Mutations in an antibody Fv against a CGGC domain-containing protein

The starting design is an antibody Fv modelled against a CGGC domain-containing protein. Its heavy chain (HC) sits on a target helix, while its light chain (LC) covers neighbouring loops and strands.

Target: MPKVLIIACGSYADNQFGCPGDWKCLTGAVEKRGPFANYDDDVKVIGFLKCKCPGRSLIGNIKATKAKVDFDVIHISNCMAKAEPTCKNHDLEKLPAQIEEAIGVKVVVGTHDFG

Starting design: VH: DVQLQESGPSLVKPSQTLSLTCSVTGDSITSLNWSWIRKFPGNRLEYMGYVGSDGDTVYNPSLKSRISITRDTSKNQYYLDLNSVTTEDTATYYCANSLGAYWGQGTLVTVSA VL: DIVLTQSPATLSVTPGNSVSLSCRASQSVSMALHWYQQKSHESPRLLIKYAAFKVSGIPSRFRGRGRGTRFRLSINSVETEDFGMYFCQQTKSEHKTFGGGTKLEIK

This is the structural model for those sequences.
Amino acid sequence: MPKVLIIACGSYADNQFGCPGDWKCLTGAVEKRGPFANYDDDVKVIGFLKCKCPGRSLIGNIKATKAKVDFDVIHISNCMAKAEPTCKNHDLEKLPAQIEEAIGVKVVVGTHDFG
Amino acid sequence: DVQLQESGPSLVKPSQTLSLTCSVTGDSITSLNWSWIRKFPGNRLEYMGYVGSDGDTVYNPSLKSRISITRDTSKNQYYLDLNSVTTEDTATYYCANSLGAYWGQGTLVTVSA
Amino acid sequence: DIVLTQSPATLSVTPGNSVSLSCRASQSVSMALHWYQQKSHESPRLLIKYAAFKVSGIPSRFRGRGRGTRFRLSINSVETEDFGMYFCQQTKSEHKTFGGGTKLEIK
Repeated sequence: MPKVLIIACGSYADNQFGCPGDWKCLTGAVEKRGPFANYDDDVKVIGFLKCKCPGRSLIGNIKATKAKVDFDVIHISNCMAKAEPTCKNHDLEKLPAQIEEAIGVKVVVGTHDFG
Repeated sequence: DVQLQESGPSLVKPSQTLSLTCSVTGDSITSLNWSWIRKFPGNRLEYMGYVGSDGDTVYNPSLKSRISITRDTSKNQYYLDLNSVTTEDTATYYCANSLGAYWGQGTLVTVSA
Repeated sequence: DIVLTQSPATLSVTPGNSVSLSCRASQSVSMALHWYQQKSHESPRLLIKYAAFKVSGIPSRFRGRGRGTRFRLSINSVETEDFGMYFCQQTKSEHKTFGGGTKLEIK
């Protein structure tokens, strides 16, 4: 059972910029929708981490979480990866590789099928 | 495209320092972690260590007393220094990013009197 | 150190047949296990990262699976370009280690 950490954009997950409030990032994991359908087993979501703008602490906060809680894979939520407007603080094309190198776990972009 | 190229001497005498340069093009060396890996005769691979995007280093414990990995961000290069070499250090040396997506072509270094 | 044991050391196969290569870790590496191919006179080529995630451009006949201490690389319908060395690597620990390799050769 893969243990999953979900990373979301704090600016969009906090009411004001319309995380749709339907929590598809979480229900997608439970119901194996979108990127989660690619796992052979059910997944276990062990945490939900918000990126706080301007995002300089993101990797440090993931390291701190890893020191306390074991996880196998990170999913970057659609609200972060496909945000409108696009995040101005992170290069989302490079960020997955940067996190993978710093943390040592796979980063998958996406938590459900639409953005 | 990111490309890596090793350079340095192909022959080093025992007890000397083996020094290699990796030249990186297509990305800044501050964006990834950069490693040295060597392949011995007989096809055994050994991870030697890396320098991180922040300048921190991690070394193979068996090499820690004689290895140094440094970088020069203005030249977009990183370096291997291996002190006090013996014939057992004869190998093909590779530079690579730590996730193994990009590799140099490798350079054979022979340690011989 | 985390020791990776690859078996068999040599695997002879007729092209068109399928093979499975084994990598066993001395302790759990979670999903932090990667597979490389190295042909003669070439640099290692990353095939599979994090146990099961195929690198872009790698043929669909390559498949990785496993978690914890037991991992396999499968090659369905081996092609002549697939012969060479295969290495597993773990990145769970700070000191990264490689397995001893499996040589895939023509039968």

Numbering is sequential along each chain, not by an antibody scheme, and residues without HC or LC belong to the target. All structures and binding outcomes are computed predictions, not measurements. Each mutant is made from, and compared with, the best design so far, called the incumbent.

(1) LC S30Y replaces a CDR-L1 serine that grazes target D72. Against the incumbent, the mutant is predicted to bind more weakly. It has no reliable pose, though a bulky ring may fit poorly beside this acidic loop.

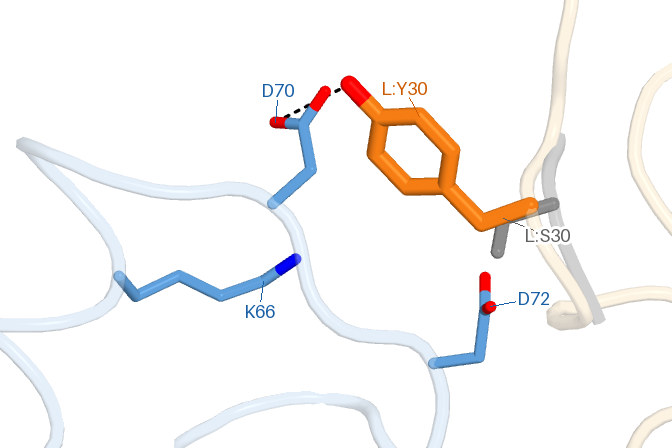
LC S30Y near target K66, D70 and D72, with the old side chain gray, the new one orange and target residues blue. Throughout, dashed lines are the polar contacts of just the one model drawn; the text follows the consensus of the predictions, so the two can differ.

(2) HC L99E changes a CDR-H3 leucine lying against target E100 and E101, and LC F53K changes a CDR-L2 ring resting on Y39, K106 and V108. Predicted affinity is reduced. The pose is uncertain; either mutation could be responsible, since each puts a charge near a like charge.

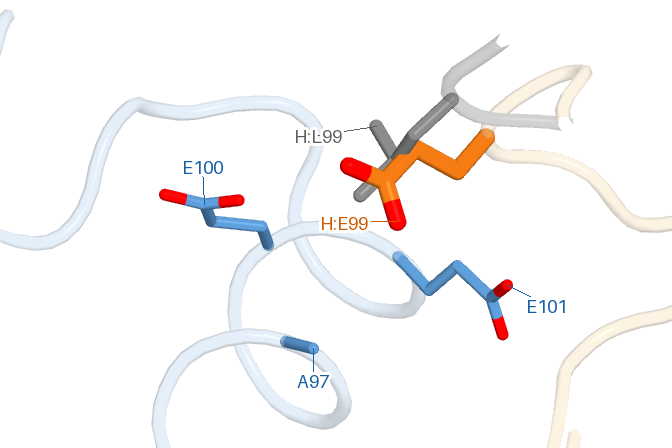
HC L99E with target A97, E100 and E101.

(3) LC Y50R replaces the CDR-L2 tyrosine covering target G104, V105 and K106. The change decreases predicted affinity. No dependable pose emerges, but arginine plausibly loses the ring's packing and is repelled by K106.

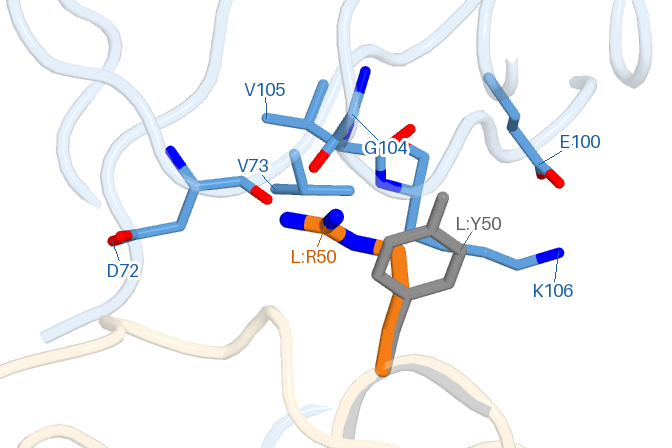
LC Y50R, laid onto the earlier design's pose, with target E100, G104, V105 and K106.

(4) LC M31L alters a CDR-L1 methionine in contact with target D72. The mutant is expected to bind less tightly than the incumbent. Its placement is unresolved; branched leucine may fit less readily than flexible methionine.

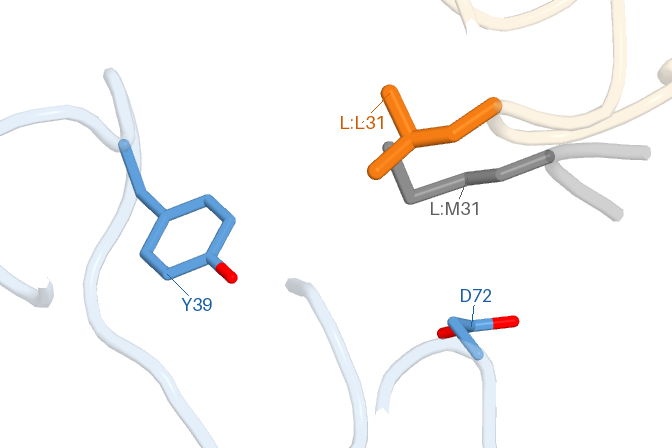
LC M31L with target Y39 and D72.

(5) LC A32P changes a CDR-L1 alanine with no consistent target contact. Modelled affinity falls. With no trustworthy pose, contacts offer no explanation, although proline could distort the loop.

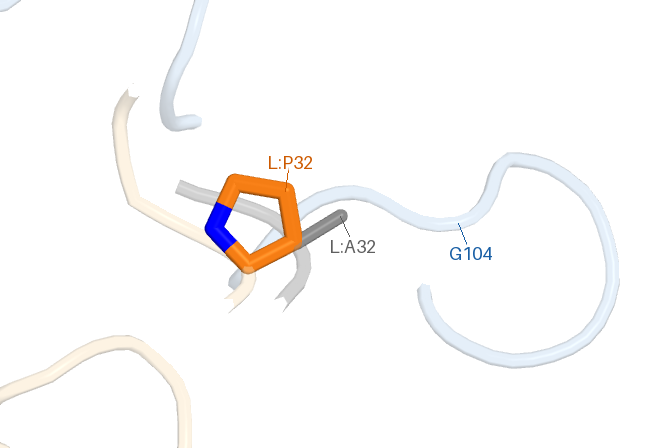
LC A32P near target G104.

(6) HC S31F replaces a CDR-H1 serine that brushes target Q98, and LC Y50S replaces the ring over G104 to K106. Together they lower predicted affinity. The complex is poorly defined, and lost tyrosine packing cannot be separated from any cost of the added phenylalanine.

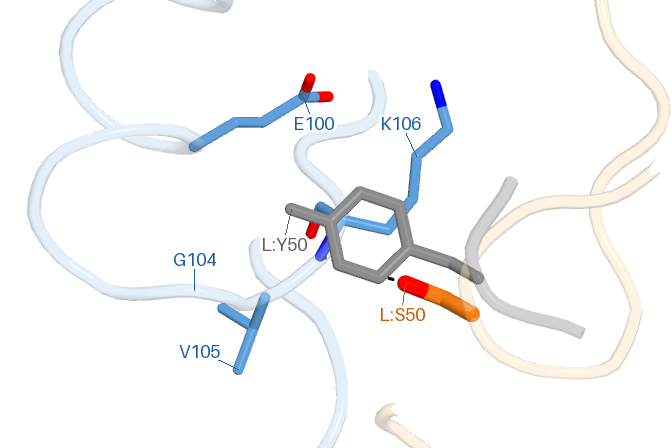
LC Y50S with target E100, G104, V105 and K106.

(7) LC S30T alters the serine at the edge of target D72, and LC F53H alters the ring on Y39, K106 and V108. Weaker binding than the incumbent's is predicted. The pose is again uncertain. Polar histidine may suit that patch less than phenylalanine, but neither mutation is isolated.

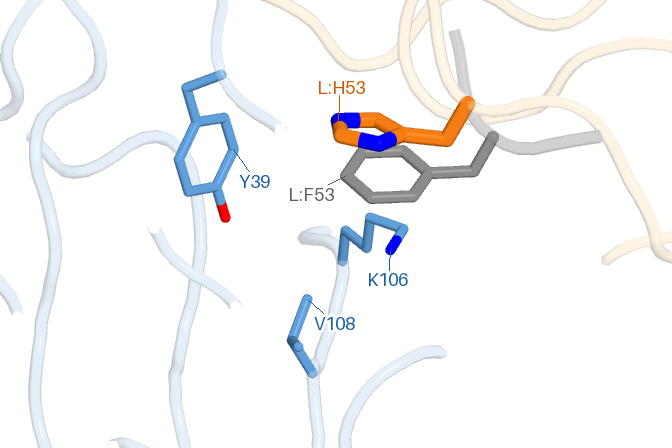
LC F53H with target Y39, K106 and V108.

(8) HC L32N replaces a CDR-H1 leucine that leans on target E101 in the helix. Predicted affinity is about unchanged, and the incumbent stays. Asparagine makes only glancing contact with E101, suggesting that leucine's packing contributes little.

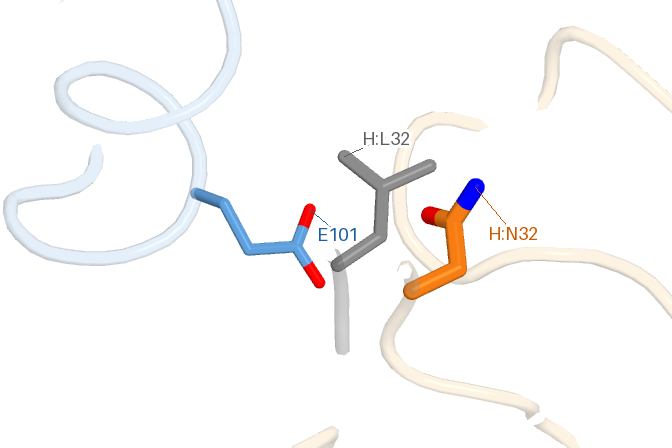
HC L32N with target E101.

(9) HC L32H replaces the same leucine against target E101. The change increases predicted affinity, and this mutant becomes the incumbent. Histidine both packs against E101 and hydrogen-bonds to it, while HC L99 gains contact with A97. A ring that can donate a hydrogen bond probably suits glutamate better than leucine or the shorter asparagine.

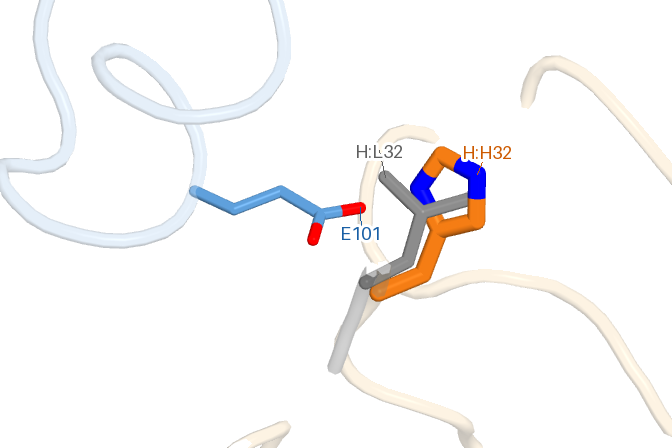
HC L32H with target E101.

(10) LC K49N changes a framework lysine that forms a salt bridge with target E100 but lies close to K106. The mutant is predicted to bind more tightly and is carried forward. Neutral asparagine gives up the bridge and hydrogen-bonds to K106. Trading repulsion for that bond apparently outweighs the lost ion pair.

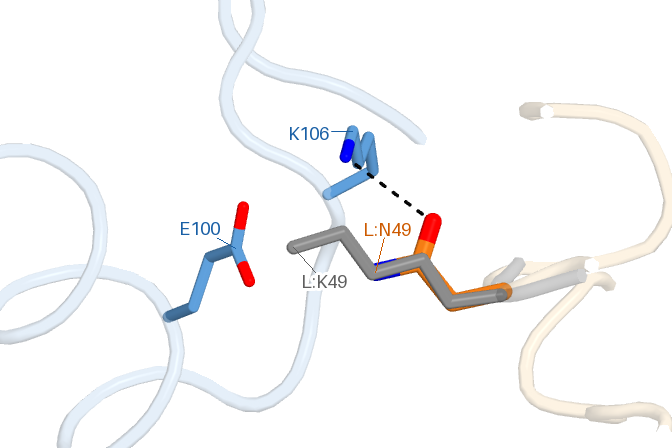
LC K49N with target E100 and K106.

(11) HC N33R replaces a CDR-H1 asparagine that packs against target E101 and hydrogen-bonds to it through its own backbone. Computed affinity is essentially unchanged, so the mutation is not kept. Arginine retains these contacts and adds a bond to the E101 backbone, while HC S31 gains bonds to K94 and Q98. The contacts do not explain why no benefit follows.

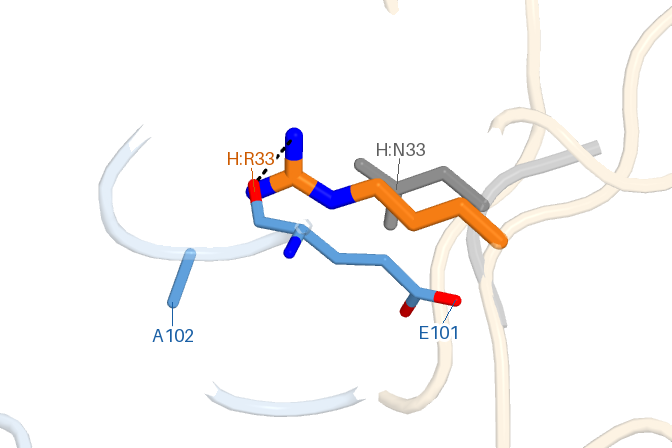
HC N33R with target E101 and A102.

(12) LC Y50P replaces the tyrosine lying across target G104 to K106. The change sharply decreases predicted affinity. No credible pose results; proline removes the aromatic surface and may also bend CDR-L2.

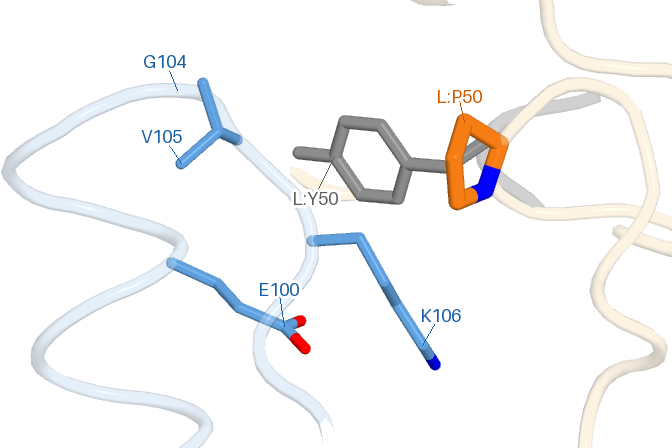
LC Y50P with target E100, G104, V105 and K106.

(13) LC F53Y adds a hydroxyl to the ring on target Y39, K106 and V108. Relative to the incumbent, predicted binding is weaker. Tyrosine keeps the packing and adds a hydrogen bond to Y39, so the contacts do not account for the decline. Stripping water from the hydroxyl may cost more than the bond returns.

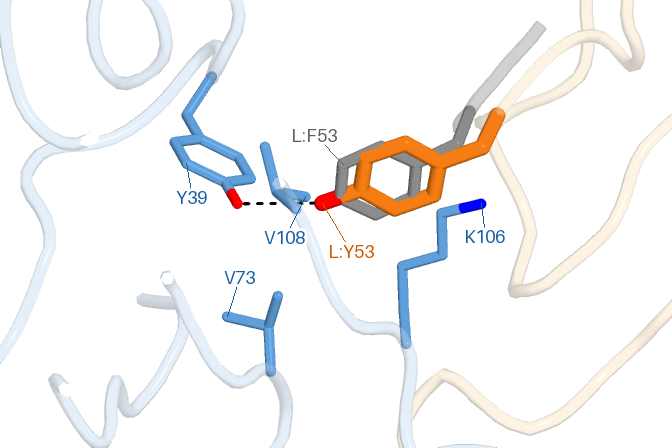
LC F53Y with target Y39, V73, K106 and V108.

(14) HC D27S changes a CDR-H1 aspartate that forms a salt bridge with target K94 in the incumbent, and LC Y50M replaces the ring over G104 to K106. Predicted affinity is greatly reduced. The pose is unreliable, and the loss could stem from the missing charge, the missing ring or both.

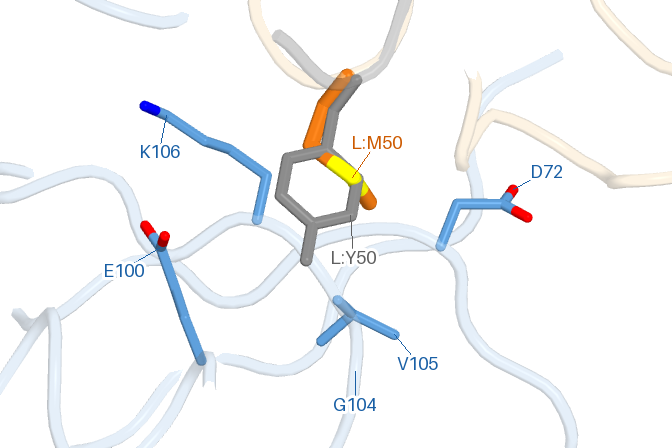
LC Y50M, laid onto the earlier design's pose, with target E100, G104, V105 and K106.

(15) HC N33Y replaces the asparagine that meets target E101 through packing and a backbone hydrogen bond. The change raises predicted affinity and is retained. Tyrosine keeps those contacts, the HC S31 backbone bonds to Q98, and LC S30 bonds to D72. Arginine also brought the Q98 bond without benefit, so the rigid ring may simply seat the Fv better.

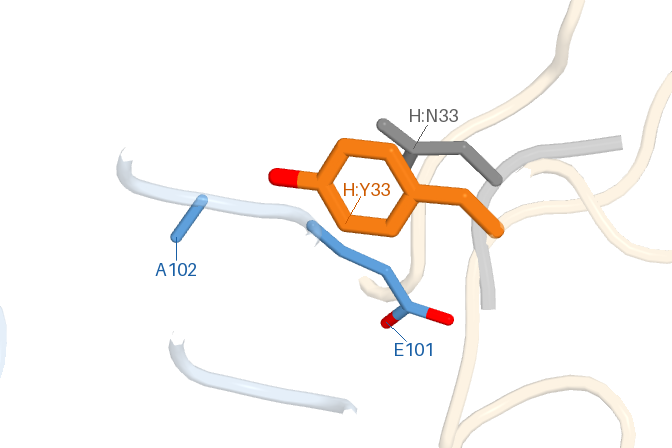
HC N33Y with target E101 and A102.

(16) HC S31Q alters the serine whose backbone now hydrogen-bonds to target Q98. Mutant and incumbent are predicted to bind about equally, and the incumbent stays. Glutamine adds a side-chain bond to Q98, but the bond from LC S30 to D72 disappears, perhaps cancelling the gain.

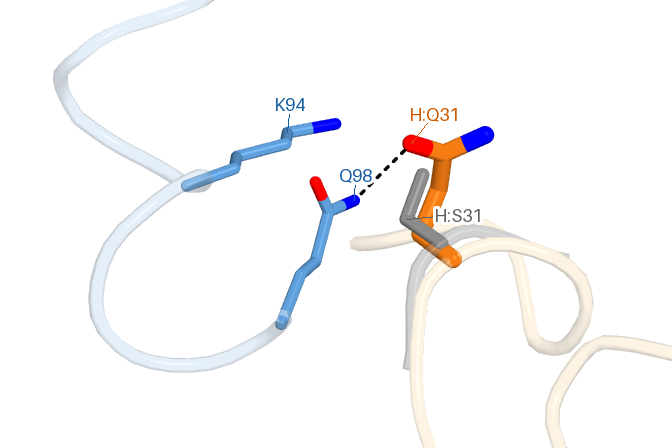
HC S31Q with target K94 and Q98.

(17) HC S31D changes that same serine at target Q98, and LC S30K changes the serine hydrogen-bonded to D72. Predicted affinity improves, and both are kept. The aspartate holds the backbone bond to Q98, packs against K94 and forms a salt bridge with it. The lysine exchanges the D72 bond for a salt bridge with D70. Charge pairing probably helps, though neither mutation can be credited alone.

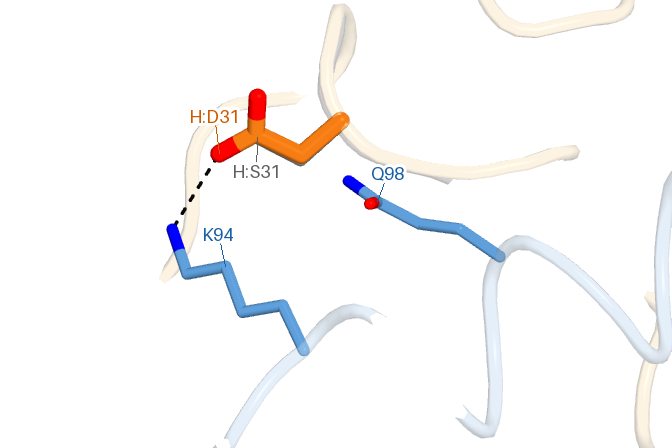
HC S31D with target K94 and Q98.

Mutant 17 is the best design overall, with a confidently modelled interface and far stronger predicted binding than the start. It carries HC S31D, L32H and N33Y, and LC S30K and K49N.

Final design: VH: DVQLQESGPSLVKPSQTLSLTCSVTGDSITDHYWSWIRKFPGNRLEYMGYVGSDGDTVYNPSLKSRISITRDTSKNQYYLDLNSVTTEDTATYYCANSLGAYWGQGTLVTVSA VL: DIVLTQSPATLSVTPGNSVSLSCRASQSVKMALHWYQQKSHESPRLLINYAAFKVSGIPSRFRGRGRGTRFRLSINSVETEDFGMYFCQQTKSEHKTFGGGTKLEIK

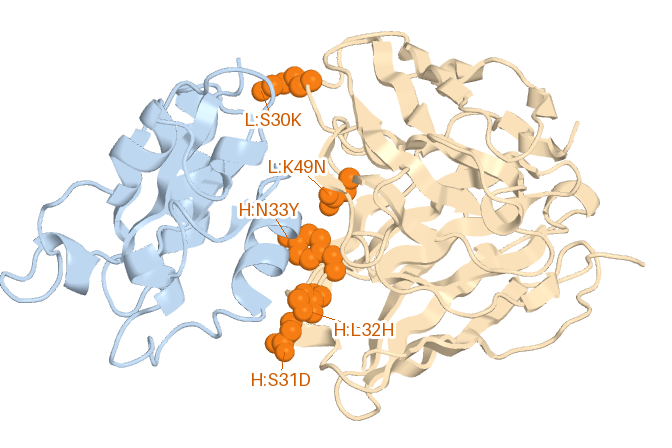
The final complex, with the target pale blue, the binder pale orange and side chains that differ from the start as orange spheres.

On the target helix, the predictions favor surrounding E101 with a hydrogen-bonding histidine at HC 32 and a tyrosine at HC 33, with HC L99 lying against A97, E100 and E101. The best design meets K94 with aspartates at HC 27 and 31. It answers the acidic loop residues D70, D72 and D40 with LC K30, R67 and R63, respectively, although none of these charges is tested alone.

Around target G104 to V108 and Y39, the predictions favor aromatic packing by LC Y50 and F53, with a neutral hydrogen-bonding residue at LC 49 facing K106. They argue against positive charge near K106, loss of the LC Y50 ring, a hydroxyl on LC F53, tyrosine at LC 30, leucine in place of LC M31 and proline at LC 32 or 50. An extra hydrogen bond does not by itself ensure tighter predicted binding.